The target is a DUF2795 domain-containing protein from Aquifex aeolicus, possibly just one domain of it.

Target sequence: MGTMPRRALGWTAEVLKRLHGINYPITKDTLREKLAGMSIRGVPVERVIDEIEVDKFDTPRDVLHYIAEAVHKLEERGEIPTETRKGIRWAAEVLKRIHGEHFPMDKQKLKEKLAGLYWRGVPIEKVIDAMEVEQVESPADLLHQLSIAIKKLEEQGEVA

Starting design, an 87-residue minibinder: DEEEEEESSEEMPEFIMQEALLFVQTLEKLIGPELTPEEMKMIKERMFQVAKELMKDPKITRQEAVNRMISVMIEVLMEILEFDFDN

Predicted complex (target, then binder):
Amino acid sequence: MGTMPRRALGWTAEVLKRLHGINYPITKDTLREKLAGMSIRGVPVERVIDEIEVDKFDTPRDVLHYIAEAVHKLEERGEIPTETRKGIRWAAEVLKRIHGEHFPMDKQKLKEKLAGLYWRGVPIEKVIDAMEVEQVESPADLLHQLSIAIKKLEEQGEVA
Amino acid sequence: DEEEEEESSEEMPEFIMQEALLFVQTLEKLIGPELTPEEMKMIKERMFQVAKELMKDPKITRQEAVNRMISVMIEVLMEILEFDFDN
Repeated sequence: MGTMPRRALGWTAEVLKRLHGINYPITKDTLREKLAGMSIRGVPVERVIDEIEVDKFDTPRDVLHYIAEAVHKLEERGEIPTETRKGIRWAAEVLKRIHGEHFPMDKQKLKEKLAGLYWRGVPIEKVIDAMEVEQVESPADLLHQLSIAIKKLEEQGEVA
Repeated sequence: DEEEEEESSEEMPEFIMQEALLFVQTLEKLIGPELTPEEMKMIKERMFQVAKELMKDPKITRQEAVNRMISVMIEVLMEILEFDFDN
């Protein structure tokens, strides 16, 4: 297969492609040279590399690890646009939290199991409170009711 | 005083199919804008594949079916995320 989904070919695949066949360890300067002209979510990769706290990389895995860490720090500071896939992460975490639980589940139980989750800065408790049902009948029903509540909050200007 | 819940042979397959359909529809609404058409297709294919397998198990309980669907969907979502952010 000569083509992967665009998402699978994001910055990770491009980095590995540009570093193919290189001899490790490499320095930050080598990394800048090899990744020159690349961008991550519209930010020049040089800016991401400047955020990395180490000067030497022993393996391709080290490079990916430190770039990922730098991207995360920049994202938290608002210096790089947020990942367009954060909803996917959130959905996966919701499902992990309720795996093995018995349904139906009421709002109180949902708050206990989903505590600490946020949807675009909004605590999950606020999303659950916005649900128009008092219990959910299944995992799919839970995601359904959460999506309705999120849309309601977005229309009210309470979610970015 | 335990109530024995007897599910008909048609009731469990209907529950499984309806749960799978709602899962797919809801994921498409909730996170669809973040997914490529290929990723959404993968989610649909994997969910319906597991639903089809679960409907063949005459002894499966509602709880077991739901947990299996959750496990499969977690796996698929994590695969999508790992392709994008390999660390």

The site is largely helical, with nonpolar target residues such as I88, L95, P139 and L143 bordered by R85, K96 and H99. The binder meets it mainly through helices 2 and 4. All structures and binding effects here are computed predictions, and none has been measured.

Problem, round 1. The binder's loop residue N87 has no steady contact with the target. What does the swap N87E do?

Solution. Predicted binding is about the same. The glutamate only grazes target R41, probably too little to matter, and the starting design remains the current lead.

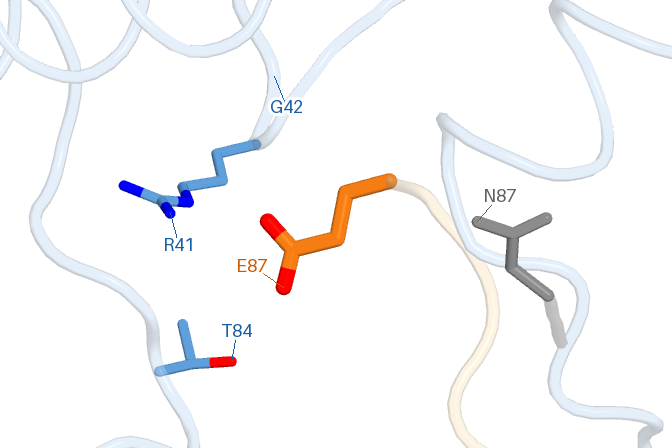
N87E near target R41, G42 and T84, with the old side chain gray, the new one orange and target residues blue. In every panel, a dashed line is a polar contact in that particular model; the description keeps to bonds found in a majority of the models.

Problem, round 2. L35E, V66W and F85I replace residues resting on target I88, P139 and W11, respectively. How does the design fare?

Solution. The trio is predicted to weaken binding and is dropped. E35 barely reaches the target, W66 lies against target F103, S138 and P139, and I85 meets target P5. The binder shifts, and its E19 loses hydrogen bonds to target S138 and A140. Added bulk or lost nonpolar contact could be responsible.

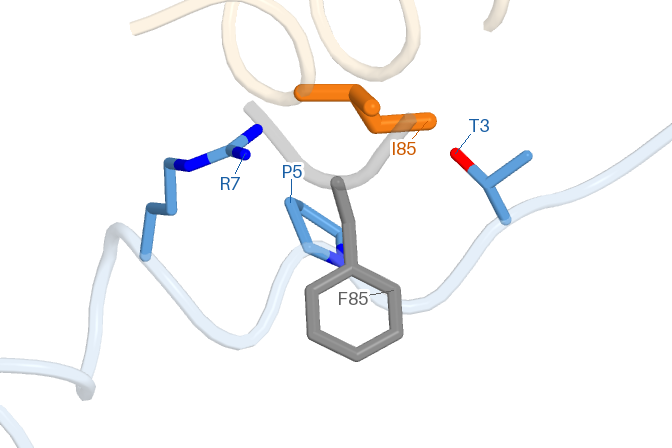
F85I beside target T3, P5 and R7.

Problem, round 3. I70, in helix 4, packs against target L95, H99 and P139. What follows from I70V?

Solution. The swap is predicted to strengthen binding, and it joins the current lead. Valine keeps the same partners with one carbon fewer. It may fit more comfortably, though the contacts alone do not explain the gain.

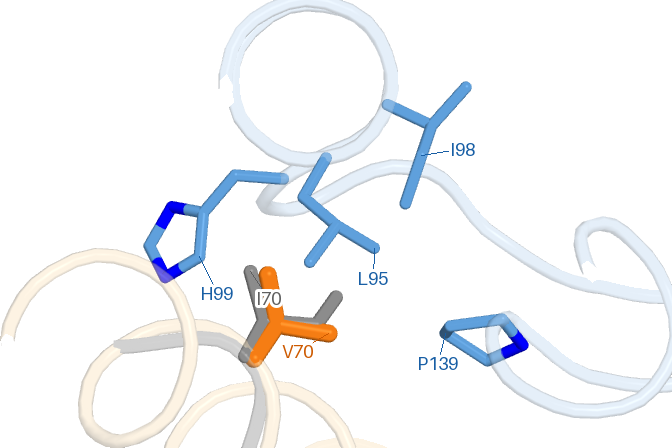
I70V among target L95, I98, H99 and P139.

Problem, round 4. L30 touches target W90, W119 and S147; E34 hydrogen-bonds to the target backbone from R85 to I88; S71 hydrogen-bonds to target H99. What happens with L30V, E34L and S71H?

Solution. Together they are predicted to weaken binding sharply and are discarded. The binder can no longer be placed with confidence. Leucine cannot make glutamate's side-chain hydrogen bonds, a plausible cause, but either other swap could contribute.

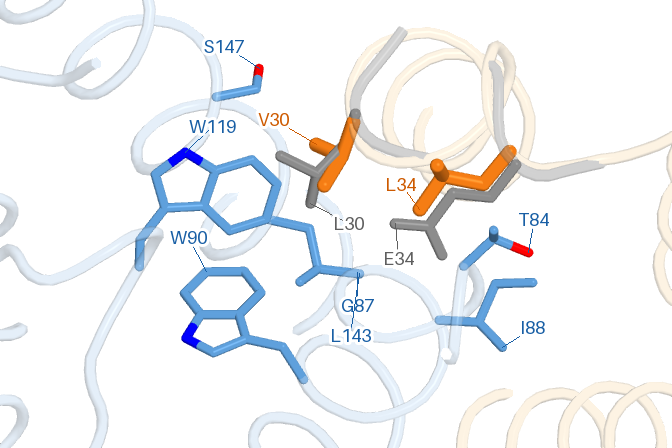
E34L and L30V overlaid on the earlier pose, near target G87, I88, W90 and W119.

Problem, round 5. F23 contacts target L95, P139, A140 and L143; T26 contacts target L143 and H144; M78 contacts target A8 and K96. What do F23M, T26S and M78D bring?

Solution. This set is predicted to strengthen binding, so all three carry forward. M23 retains only target A140, S26 keeps its partners and adds a hydrogen bond to A140's backbone, and D78 forms a salt bridge with target K96. The new polar pairings may outweigh the lost packing, although no swap can be credited alone.

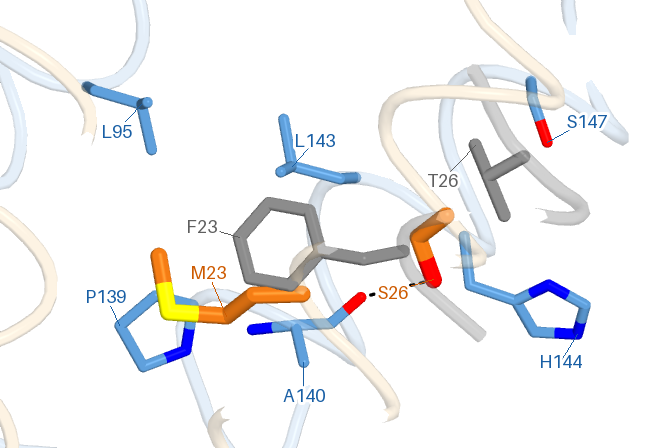
T26S and F23M facing target P139, A140, L143 and H144.

Problem, round 6. Q63, in helix 4, hydrogen-bonds to the target's E101 backbone and to H102, which it also leans on. Does Q63N matter?

Solution. Predicted binding hardly moves, and the current lead stands. The shorter amide keeps just the bond to target H102, which apparently suffices.

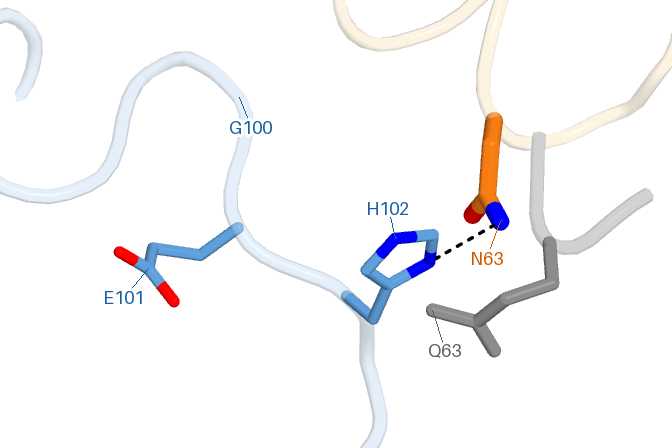
Q63N beside target G100, E101 and H102.

Problem, round 7. Loop residue L35 rests on target I88. What is the effect of L35R?

Solution. Arginine here is predicted to weaken binding and is not kept. It leaves target I88 and only brushes target R85, a like charge. Since E35 also left I88 in round 2, this position probably prefers a nonpolar side chain to either charge.

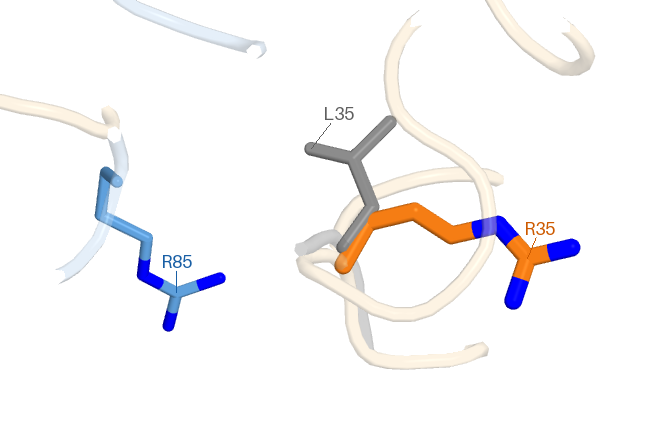
L35R near target R85.

Problem, round 8. E2K, E3R and E4D alter helix 1 residues that lack steady target contacts. What comes of reversing two charges there?

Solution. The prediction is essentially unchanged, as is the current lead. The new residues also stay clear of the target, which likely explains it.

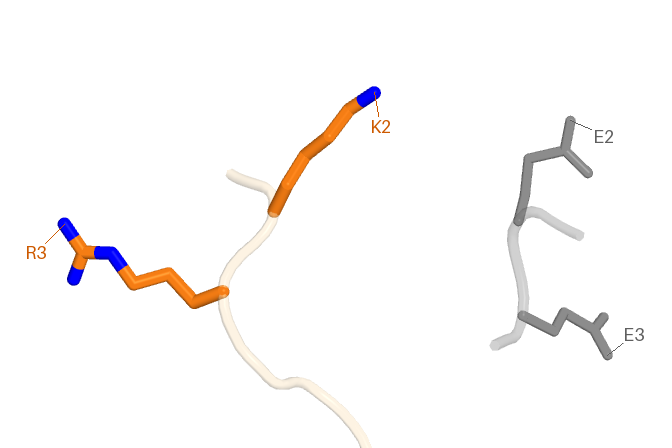
E2K and E3R, with no target residue close enough to draw.

Problem, round 9. Q18 in helix 2 and F48 in helix 3 make no steady target contact, while V66 sits against target P139. How do Q18S, F48Q and V66G perform?

Solution. The combination is predicted to strengthen binding and becomes the current lead. S18 and Q48 remain off the interface, and G66 scarcely touches target P139. Elsewhere, binder L30 gains packing with target L143, and binder S71 with target H99. Removing a side chain may let the helices settle, but the two other swaps could act indirectly.

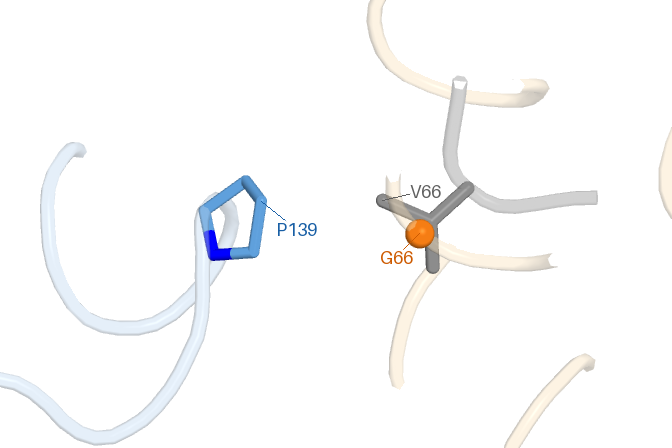
V66G next to target P139.

Problem, round 10. E3 and M42 have no steady target partners; Q63 bonds to the target's E101 backbone and lies against H102. What results from E3R, M42L and Q63N?

Solution. Binding is predicted to stay level, so none is adopted. R3 and L42 find no partners. The pose shifts, and N63 stays against target H102 while bonding to the target's F103 backbone, perhaps an even trade.

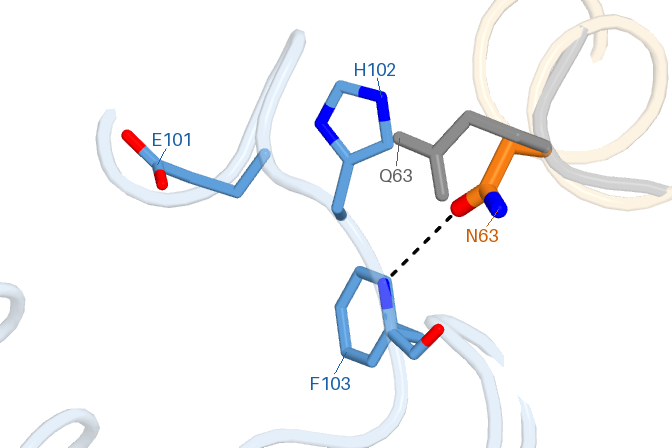
Q63N alongside target E101, H102 and F103.

Problem, round 11. E19 hydrogen-bonds to target S138 and A140, E39 forms a salt bridge with target R85, and N87 now touches target E83 and T84. What about E19Q, E39D and N87R?

Solution. The current lead stays, with little difference in predicted binding. Q19 keeps the bond to target S138, while D39 and R87 merely skim target R85 and R6. The lost contacts seem dispensable.

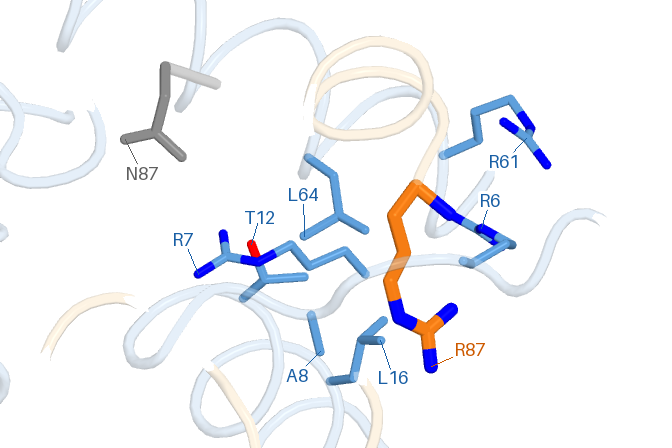
N87R near target R6, R7 and A8.

Problem, round 12. M23 touches target A140, Q63 meets target E101 and H102, and G66 grazes target P139. Where do M23H, Q63N and G66I take the design?

Solution. These swaps are predicted to weaken binding and are set aside. H23 and I66 both press on target P139, N63 barely reaches target H102, and binder V70 loses target I98. Q63N made little difference earlier, so suspicion falls on polar histidine at a nonpolar patch, or on renewed bulk at 66.

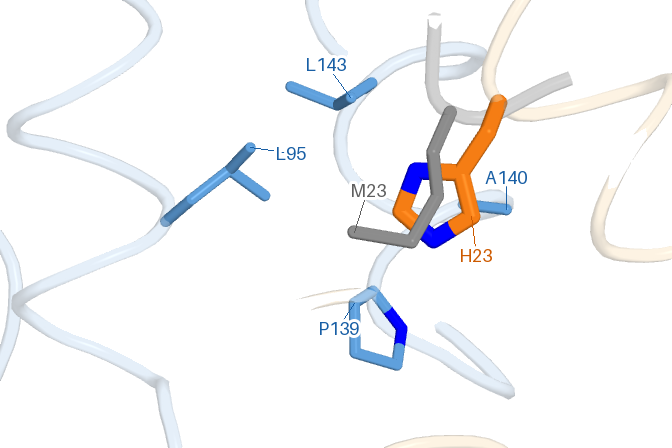
M23H facing target L95, P139, A140 and L143.

Problem, round 13. L77 packs against target I88, A91 and A92; F83 against target R7 and L9; N87 against target E83 and T84. What do L77F, F83L and N87H change?

Solution. No clear change in binding is predicted, and the current lead holds. F77 additionally reaches target L95, while L83 and H87 lose steady contact. Gains and losses may cancel.

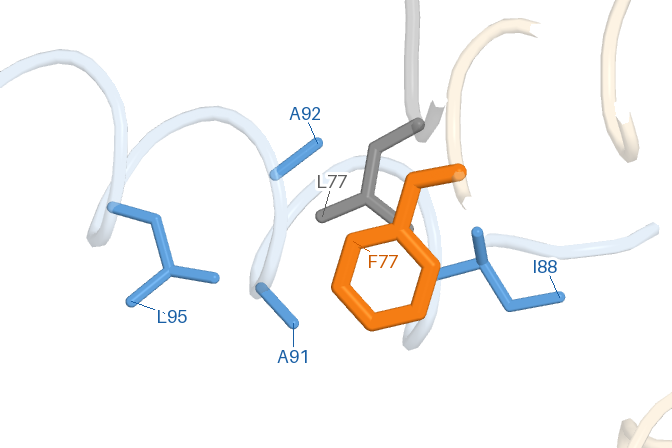
L77F among target I88, A91, A92 and L95.

Problem, round 14. F83 touches target R7 and L9, F85 touches target M4 and A8, and D86 hydrogen-bonds to target W11. What is the outcome of F83Y, F85T and D86F?

Solution. Predicted binding is much as before, and the swaps are left behind. Y83 keeps target R7, but T85 and F86 disengage, suggesting that the binder's tail contributes little.

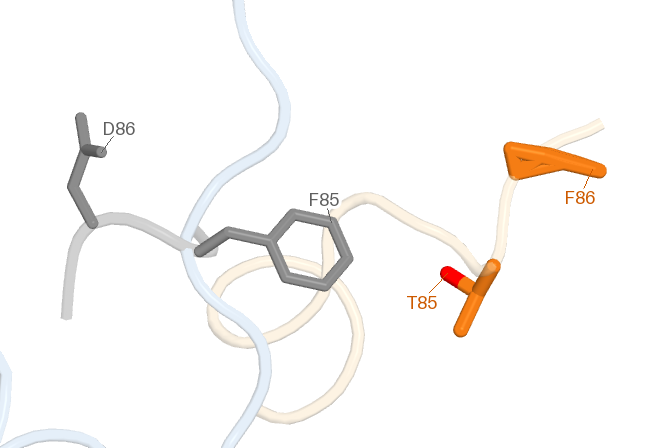
D86F and F85T, with no target residue within drawing range.

Problem, round 15. E19D, F85G and D86E replace residues contacting target S138 and A140, M4 and A8, and W11, respectively. How does this variant compare?

Solution. It roughly matches the current lead in predicted binding and does not replace it. D19 still touches target A140 without the hydrogen bonds, and G85 and E86 make no steady contact. Those interactions appear optional.

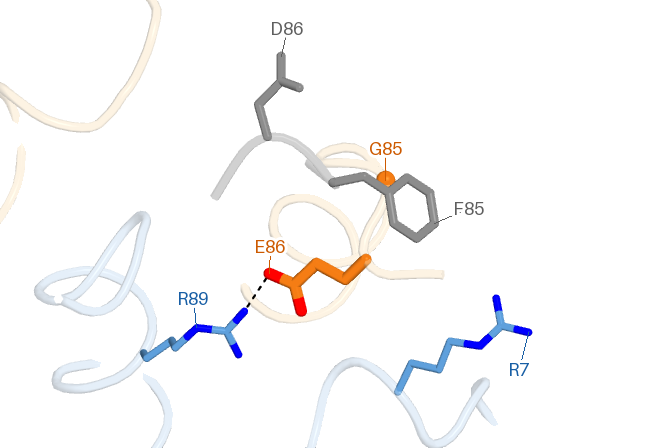
D86E and F85G near target R7 and R89.

The best design is the round 9 lead, carrying Q18S, F23M, T26S, F48Q, V66G, I70V and M78D. It has a confidently modelled interface and is predicted to bind far more strongly than the start.

Final sequence: DEEEEEESSEEMPEFIMSEALLMVQSLEKLIGPELTPEEMKMIKERMQQVAKELMKDPKITRQEAGNRMVSVMIEVLDEILEFDFDN

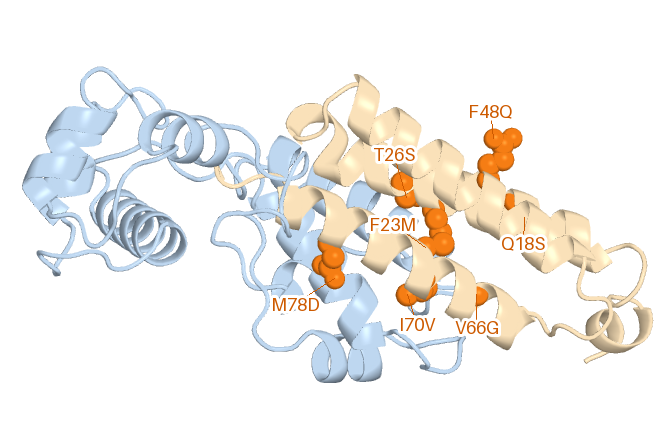
The final complex, target pale blue and binder pale orange, with side chains that differ from the start as orange spheres.

For this target, the predictions favor a nonpolar core: binder L30 against target W90 and L143, binder I31, L35, L77 and L81 around target I88, and binder V70, M73 and I74 over target L95. At its edges they favor binder E34 bonding to the target's G87 and I88 backbone, a small polar residue at 26, and an acid at 78 facing target K96. Near target P139 and A140, they favor valine at 70, methionine at 23 and glycine at 66, though only I70V was tested alone.

They argue against charge at binder position 35, against changing L30, E34 and S71 together and, more tentatively, against bulk at 66 or histidine at 23. The binder's first few residues and its tail appear to tolerate considerable change.